Biochemist: What surface does this nanobody cover on its target, a DUF1905 domain-containing protein from Nocardioides? Here are the sequences.

Target: MESAAAGGEPDGGGTWEFEAEPWPYETGSWVFVTLPEDVDEEVRLLSGPRRGFGSVRVEVSCGSSTWSTSVFPSADGFVLPLKAAVRRAELLEVGSPARFTLRLL

Starting nanobody: QVQLVESGGGLVQAGGSLRLSCAVSGRTSSIIGLGWFRQAPGKEREFVAGIFLILGLNYVADSAKGRFTISRDNAKNSVYLQMDSLKPEDTALYYCAALMPSGSKKISGDFFEYYWGQGTQVTVSS

Predicted structure:
Amino acid sequence: MESAAAGGEPDGGGTWEFEAEPWPYETGSWVFVTLPEDVDEEVRLLSGPRRGFGSVRVEVSCGSSTWSTSVFPSADGFVLPLKAAVRRAELLEVGSPARFTLRLL
Amino acid sequence: QVQLVESGGGLVQAGGSLRLSCAVSGRTSSIIGLGWFRQAPGKEREFVAGIFLILGLNYVADSAKGRFTISRDNAKNSVYLQMDSLKPEDTALYYCAALMPSGSKKISGDFFEYYWGQGTQVTVSS
């Protein structure tokens, strides 16, 4: 759907690196990060057709872990759920910023 | 295991209304999203409307905005699709869908997968 070009070569756009702080949803095992505003805006502009529940498919890397998932729209921007296996492997903790690479699929 | 049972489909005149229901049972605690997709003959299944249960956010596809309303019964894991101002283009098999974490323990796999009901037919005559 989206194509990007800059300076005569195809732009590899659709990949971002950002820092975000994991936050918990209530008492459950769900933990999320919210995409920073600039990343959120670019994902909205560059993503292909929305999938179920308004979601966008992404590949995410953190430390040595890479996985596929979806980001979901919220009032504060897209939210990225963090699977428990990744949180354990990368020692991700609520309230402690971590660095993520996110690529549109 | 999760089971999804749809009801409420049928034949209706253009401009009319239908209310679809989806009763969800079984292992429901990890459902993150609950909603409706549809598939017309010769077309791919498309999202219609749903609720992201964790954050309580409702999403309605552009083709259905202003005409369809998604709601849920908090006492049950049930979701409803109120369809108003129906058009012949809404004719399709409507599927209830649950979005849940996959059973895979691999770090590198997809986090989510969909579970589907059998579908309920909606036919809108002109």

Structural biologist: It covers a face of strands and loops bearing the target's aromatic Tyr25, Trp30, Phe32, Phe53 and Phe72, with the basic Arg57 and Lys83 also in reach. Numbering is sequential along each chain, with no antibody scheme. Every structure and outcome here is computed, and none is confirmed by experiment.

Biochemist: Does Gly35→Tyr, in the nanobody's CDR1, enhance predicted binding?

Structural biologist: No, it diminishes it. Gly35 only grazes the target's Phe53, and the tyrosine only grazes the target's Phe72. The ring adds bulk without finding useful packing, perhaps for lack of room.

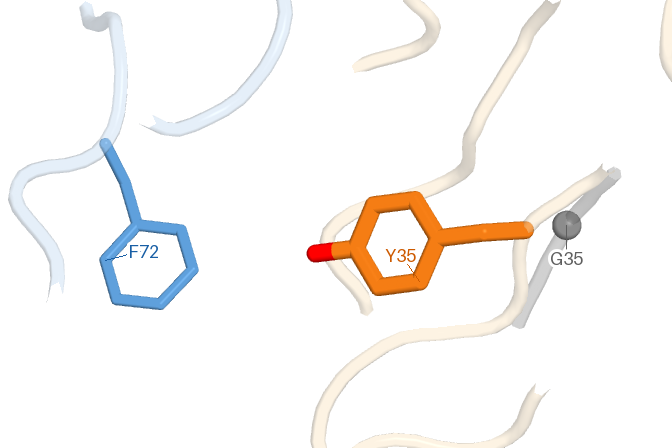
Gly35→Tyr near the target's Phe72, with the old binder laid onto the new pose, the old side chain gray, the new one orange and target residues blue. Here and below, any dashes link polar atoms that lie close in one sampled model; some don't hold up in repeat predictions, and the text doesn't count them.

Biochemist: Is the Ile54→Glu/Ser108→Ile mutant a stronger binder, a weaker one, or unchanged?

Structural biologist: Weaker, by prediction. In CDR2, Glu54 keeps the backbone hydrogen bond to the target's Tyr25 but loses isoleucine's packing on Phe32 and brings a negative charge near the target's Glu26. Position 108, in CDR3, hardly touches the target either way, though that loop loses backbone hydrogen bonds to target Ser68 and Lys83. Charge repulsion is plausible, but the substitutions aren't separated.

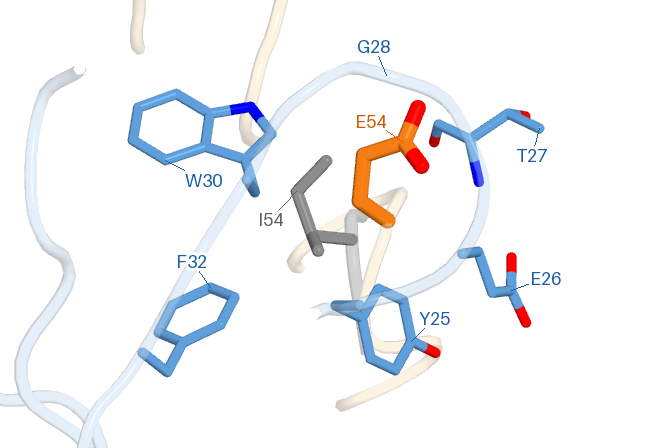
Ile54→Glu with the target's Tyr25, Glu26, Trp30 and Phe32.

Biochemist: Gain, loss or no change from Gly109→Ala?

Structural biologist: No real change is predicted. This CDR3 position goes from light contact to a backbone hydrogen bond with the target's Lys83, while the binder's Phe111 comes off target Thr69. Those may cancel, and we keep the starting design.

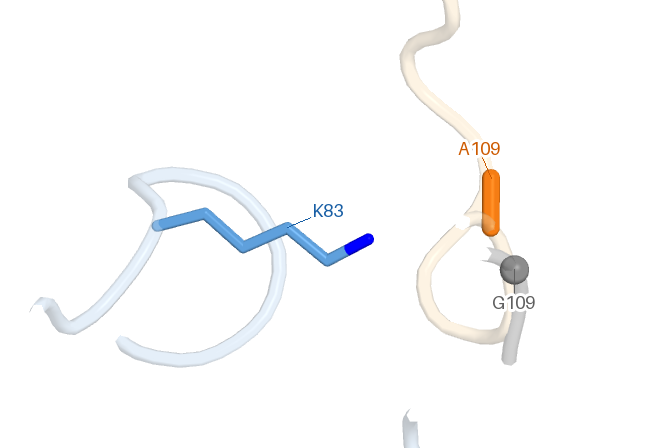
Gly109→Ala beside the target's Lys83.

Biochemist: If Tyr114→Arg were built, would it beat the best design so far?

Structural biologist: Probably not; it is predicted to fall far short. Tyr114, in CDR3, packs against the target's Phe53. Arginine gives that up and merely brushes the target's Arg51, another positive residue. Losing the aromatic contact is the likely cost.

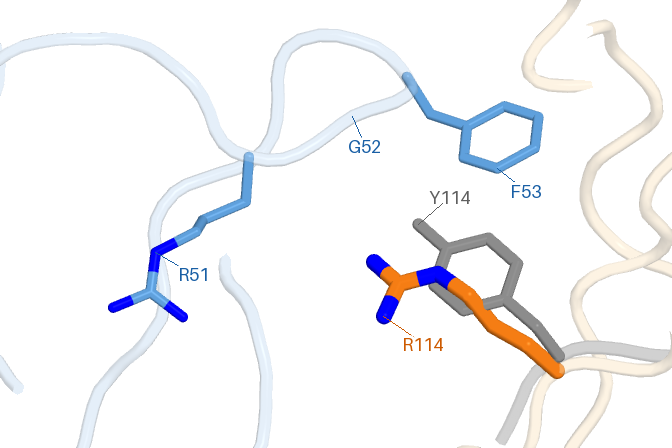
Tyr114→Arg with the target's Arg51, Gly52 and Phe53.

Biochemist: Is Gly50→Met a tighter or a looser binder?

Structural biologist: Much looser, in the model. Gly50, in CDR2, lies just within reach of the target's Phe53, and methionine packs on it, so the contacts alone don't explain the loss. I suspect glycine leaves space that the ring needs.

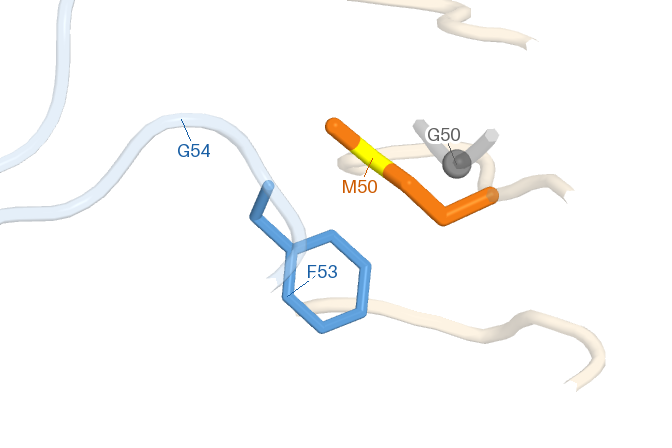
Gly50→Met beside the target's Phe53 and Gly54.

Biochemist: Consider Asp110→Glu. Does it raise, lower or preserve binding?

Structural biologist: It raises predicted binding. Both acids form a salt bridge from CDR3 to the target's Arg57, but glutamate also packs on target Ser68. Its extra methylene may let it lie along that strand while keeping the charge pair. This mutant becomes the best design so far, and we carry Glu110 forward.

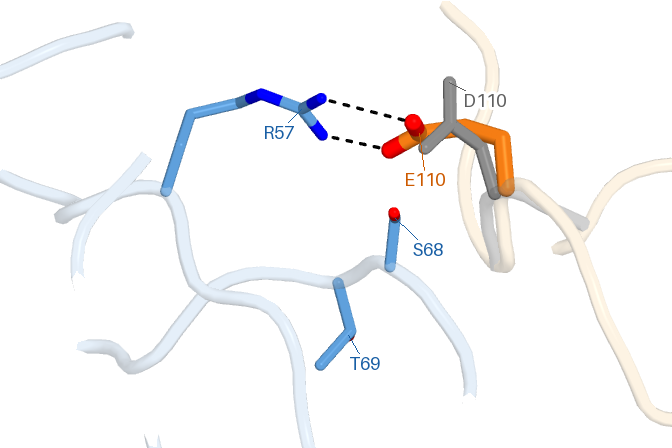
Asp110→Glu with the target's Arg57, Ser68 and Thr69.

Biochemist: Does Phe52→Tyr/Phe111→Leu enhance binding?

Structural biologist: No, predicted binding is diminished. In CDR2, Tyr52 hydrogen-bonds to the backbone of the target's Phe53 and packs on Phe53 and Pro73, keeping Phe72 but leaving Phe32. In CDR3, Leu111 still rests on target Trp30, Pro81 and Lys83, but loses Thr69 and the backbone bond to Ser68. The binder's Gly109 also lets go of Ser68. A looser hold on that strand may be responsible, though neither substitution is tested alone.

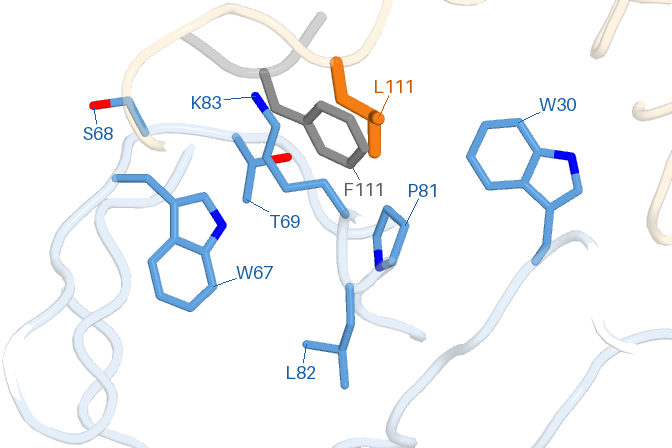
Phe111→Leu among the target's Trp30, Ser68, Thr69, Pro81 and Lys83.

Biochemist: Which bin for Ile107→Val: stronger, weaker or no change?

Structural biologist: No change is expected. Both residues at this CDR3 position pack on the target's Ser65 and Ala85 and make a backbone hydrogen bond to Lys83. Valine is similarly branched, and the missing methyl seems dispensable. Ile107 stays.

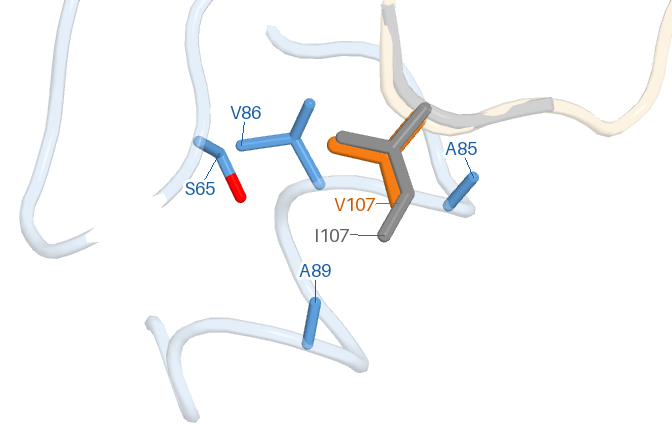
Ile107→Val with the target's Ser65, Ala85, Val86 and Ala89.

Biochemist: Is Ser108→Arg a gain, a loss or neither?

Structural biologist: Neither, as modelled. Serine and arginine both just skim the target near Thr66 and Lys83. The side chain appears to contribute little, and Ser108 stays.

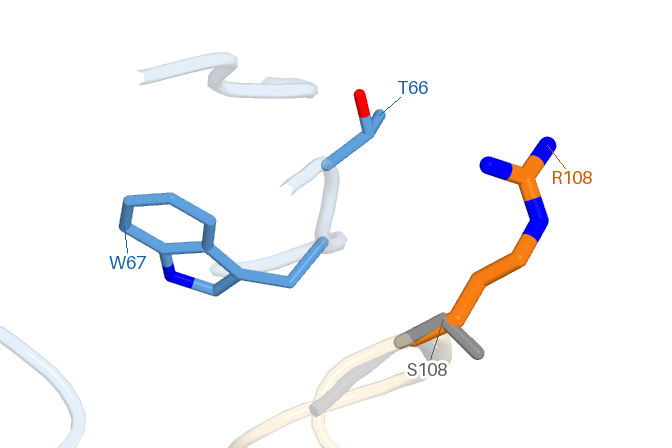
Ser108→Arg near the target's Thr66 and Trp67.

Biochemist: Would Gly35→Leu outdo the best design so far?

Structural biologist: Probably not; the prediction has it falling short. Unlike glycine, leucine packs on the target's Gly52 and Phe53, but its neighbours rearrange. The binder's Tyr114 trades packing on Phe53 for a hydrogen bond to the Gly52 backbone, and the binder's Phe52 moves from target Phe32 to Phe53. The new contacts seem to displace better ones.

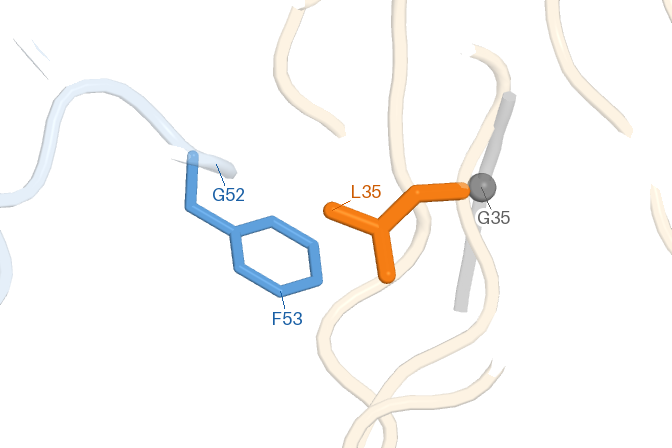
Gly35→Leu beside the target's Gly52 and Phe53.

Biochemist: Is Gly35→Leu/Pro101→Leu tighter or looser than the best design so far?

Structural biologist: Far looser, by prediction. Leu35 again packs on the target's Gly52 and Phe53, and Leu101, in CDR3, lies on target Trp30 as proline did. Contacts shift elsewhere, including the loss of Glu110's packing on target Ser68. Since this is worse than Leu35 alone, replacing the proline probably adds a cost, perhaps because its rigid ring shapes the loop.

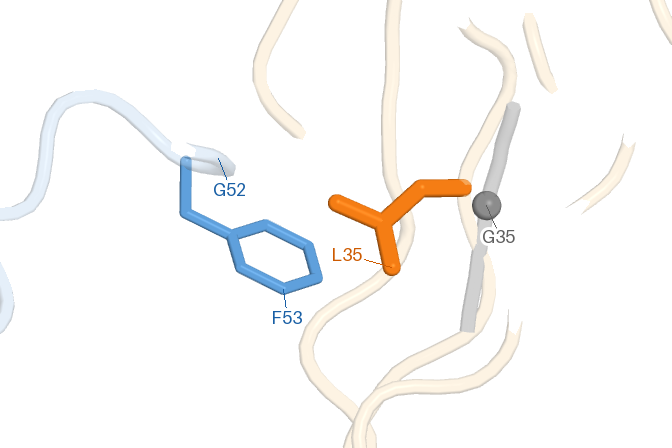
Gly35→Leu in the double mutant, with the target's Gly52 and Phe53.

Biochemist: Does Leu99→Phe/Ile107→Leu raise, lower or preserve binding?

Structural biologist: It sharply lowers predicted binding. Phe99, in CDR3, meets the target's Phe53 and Phe72 just as leucine does. Leu107 keeps target Ala85 but shifts toward Val86 and Ala89, losing Ser65 and the backbone bond to Lys83. The binder's Tyr59 also stops packing on target Pro73. Crowding at 99 or altered branching at 107 could be responsible.

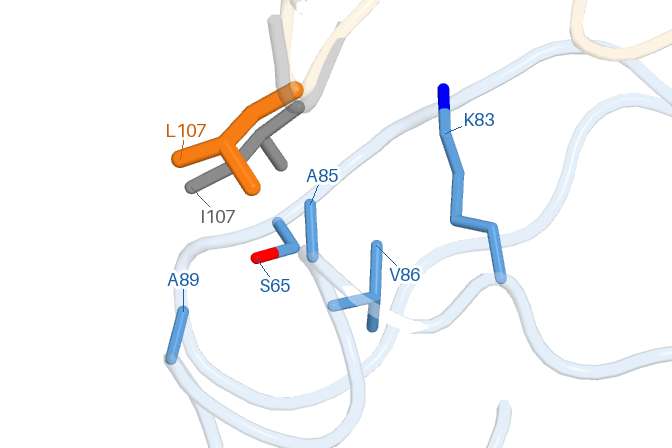
Ile107→Leu with the target's Ser65, Lys83, Ala85, Val86 and Ala89.

Biochemist: Is binding enhanced by Gly33→Trp/Gly50→Lys?

Structural biologist: No, it is predicted to be greatly diminished. These glycines, in CDR1 and CDR2, both lightly touch the target's Phe53. The mutant can't be placed reliably on the target, so its contacts are unknown. Crowding would fit with Met50, but I can't single out either substitution.

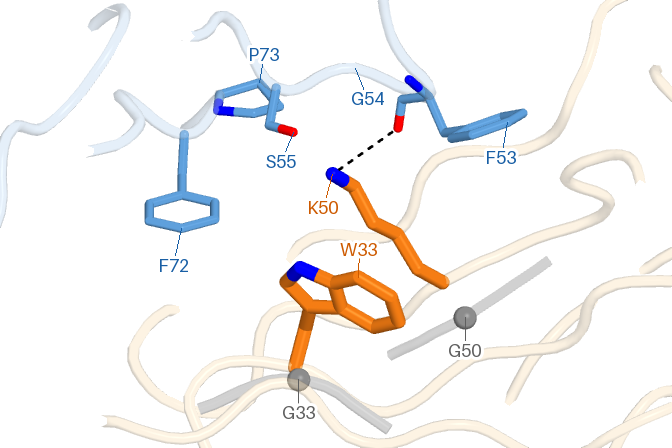
Gly33→Trp/Gly50→Lys with the target's Phe53, Gly54, Phe72 and Pro73.

Biochemist: How would you sort Ser30→Phe/Lys105→Ile: stronger, weaker or unchanged?

Structural biologist: As a weaker predicted binder. Before and after, position 30 in CDR1 only brushes the target's Trp30, and position 105 in CDR3 only brushes its Ala85. The hydrophobic side chains gain no packing, and the contacts don't account for the drop.

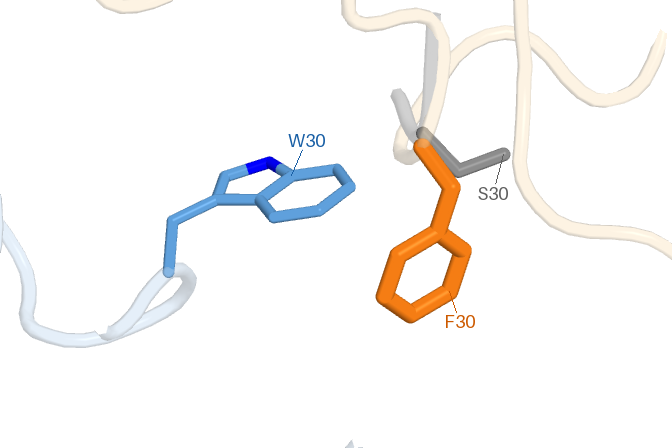
Ser30→Phe near the target's Trp30.

Biochemist: Gain, loss or no change from Gly35→Glu?

Structural biologist: A large predicted loss. Glutamate makes no lasting contact with the target, and the binder's Tyr114 no longer packs on target Phe53. Tyrosine and leucine also fare poorly here, so space is probably tight, and an unpaired charge may add to the penalty.

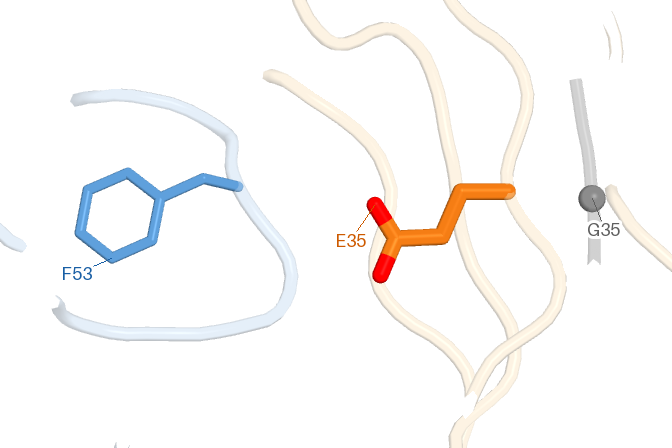
Gly35→Glu near the target's Phe53.

Biochemist: Would Ile54→Pro/Leu57→Thr beat the best design so far?

Structural biologist: Most likely yes, according to the prediction. Pro54 keeps the backbone hydrogen bond to the target's Tyr25 and the packing on Tyr25 and Phe32, while leaving Trp30. Thr57, also in CDR2, gives up leucine's contact with target Ser74, and the binder's Phe52 now reaches target Val79. Proline may settle the loop into a better fit, but the credit belongs to the pair. We keep both.

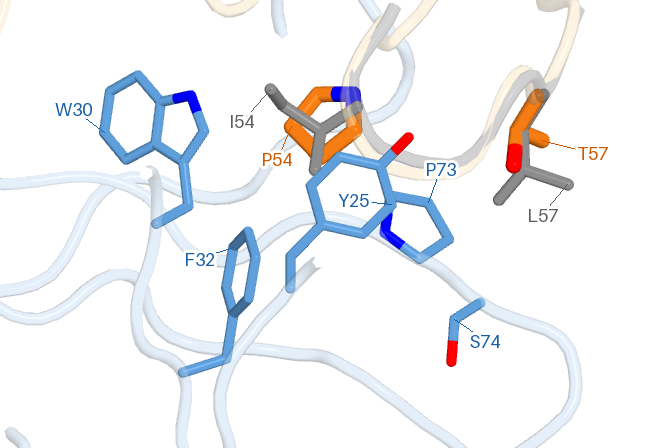
Ile54→Pro/Leu57→Thr with the target's Tyr25, Trp30, Phe32, Pro73 and Ser74.

Biochemist: Which design comes out best overall?

Structural biologist: The one carrying Ile54→Pro/Leu57→Thr/Asp110→Glu. It is predicted to bind better than the start, and its interface is modelled with confidence.

Final nanobody: QVQLVESGGGLVQAGGSLRLSCAVSGRTSSIIGLGWFRQAPGKEREFVAGIFLPLGTNYVADSAKGRFTISRDNAKNSVYLQMDSLKPEDTALYYCAALMPSGSKKISGEFFEYYWGQGTQVTVSS

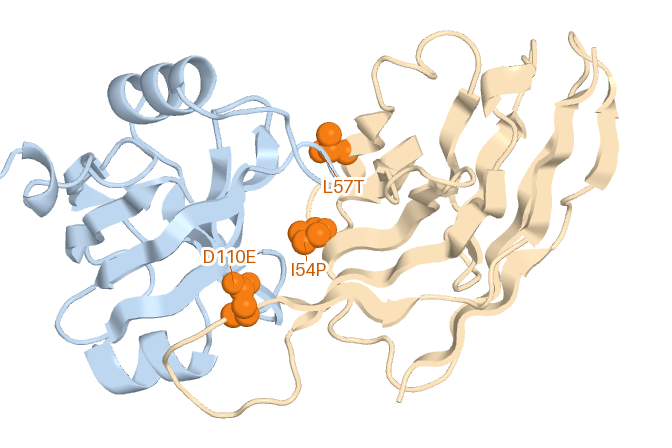
The final complex, with the target pale blue, the binder pale orange and the side chains that differ from the start as orange spheres.

Biochemist: So what does this target want from a binder?

Structural biologist: The predictions favor hydrophobic cover for its aromatic face. The binder's Phe47, Tyr59, Leu99 and Tyr114 surround target Phe53, while Ile32, Phe52, Pro101 and Phe112 cover the patch formed by target Trp30, Phe32 and Phe72. Against target Tyr25, they favor nonpolar Pro54, accompanied by Thr57.

In CDR3, they favor an acid at 110 for target Arg57, glutamate more than aspartate, and isoleucine or valine at 107. The best design also retains Phe111 and the backbone hydrogen bonds to target Ser68 and Lys83. Position 108 tolerates serine or arginine, and 109 glycine or alanine.

They argue against replacing the binder's Gly35 or Gly50 with larger residues, swapping Tyr114 for arginine, or losing Pro101. With less certainty, they also disfavor bulk at 33, an acid at 54 near target Glu26, and hydrophobic residues at 30 and 105. Around the target's Phe53, leaving room seems to matter as much as making contact.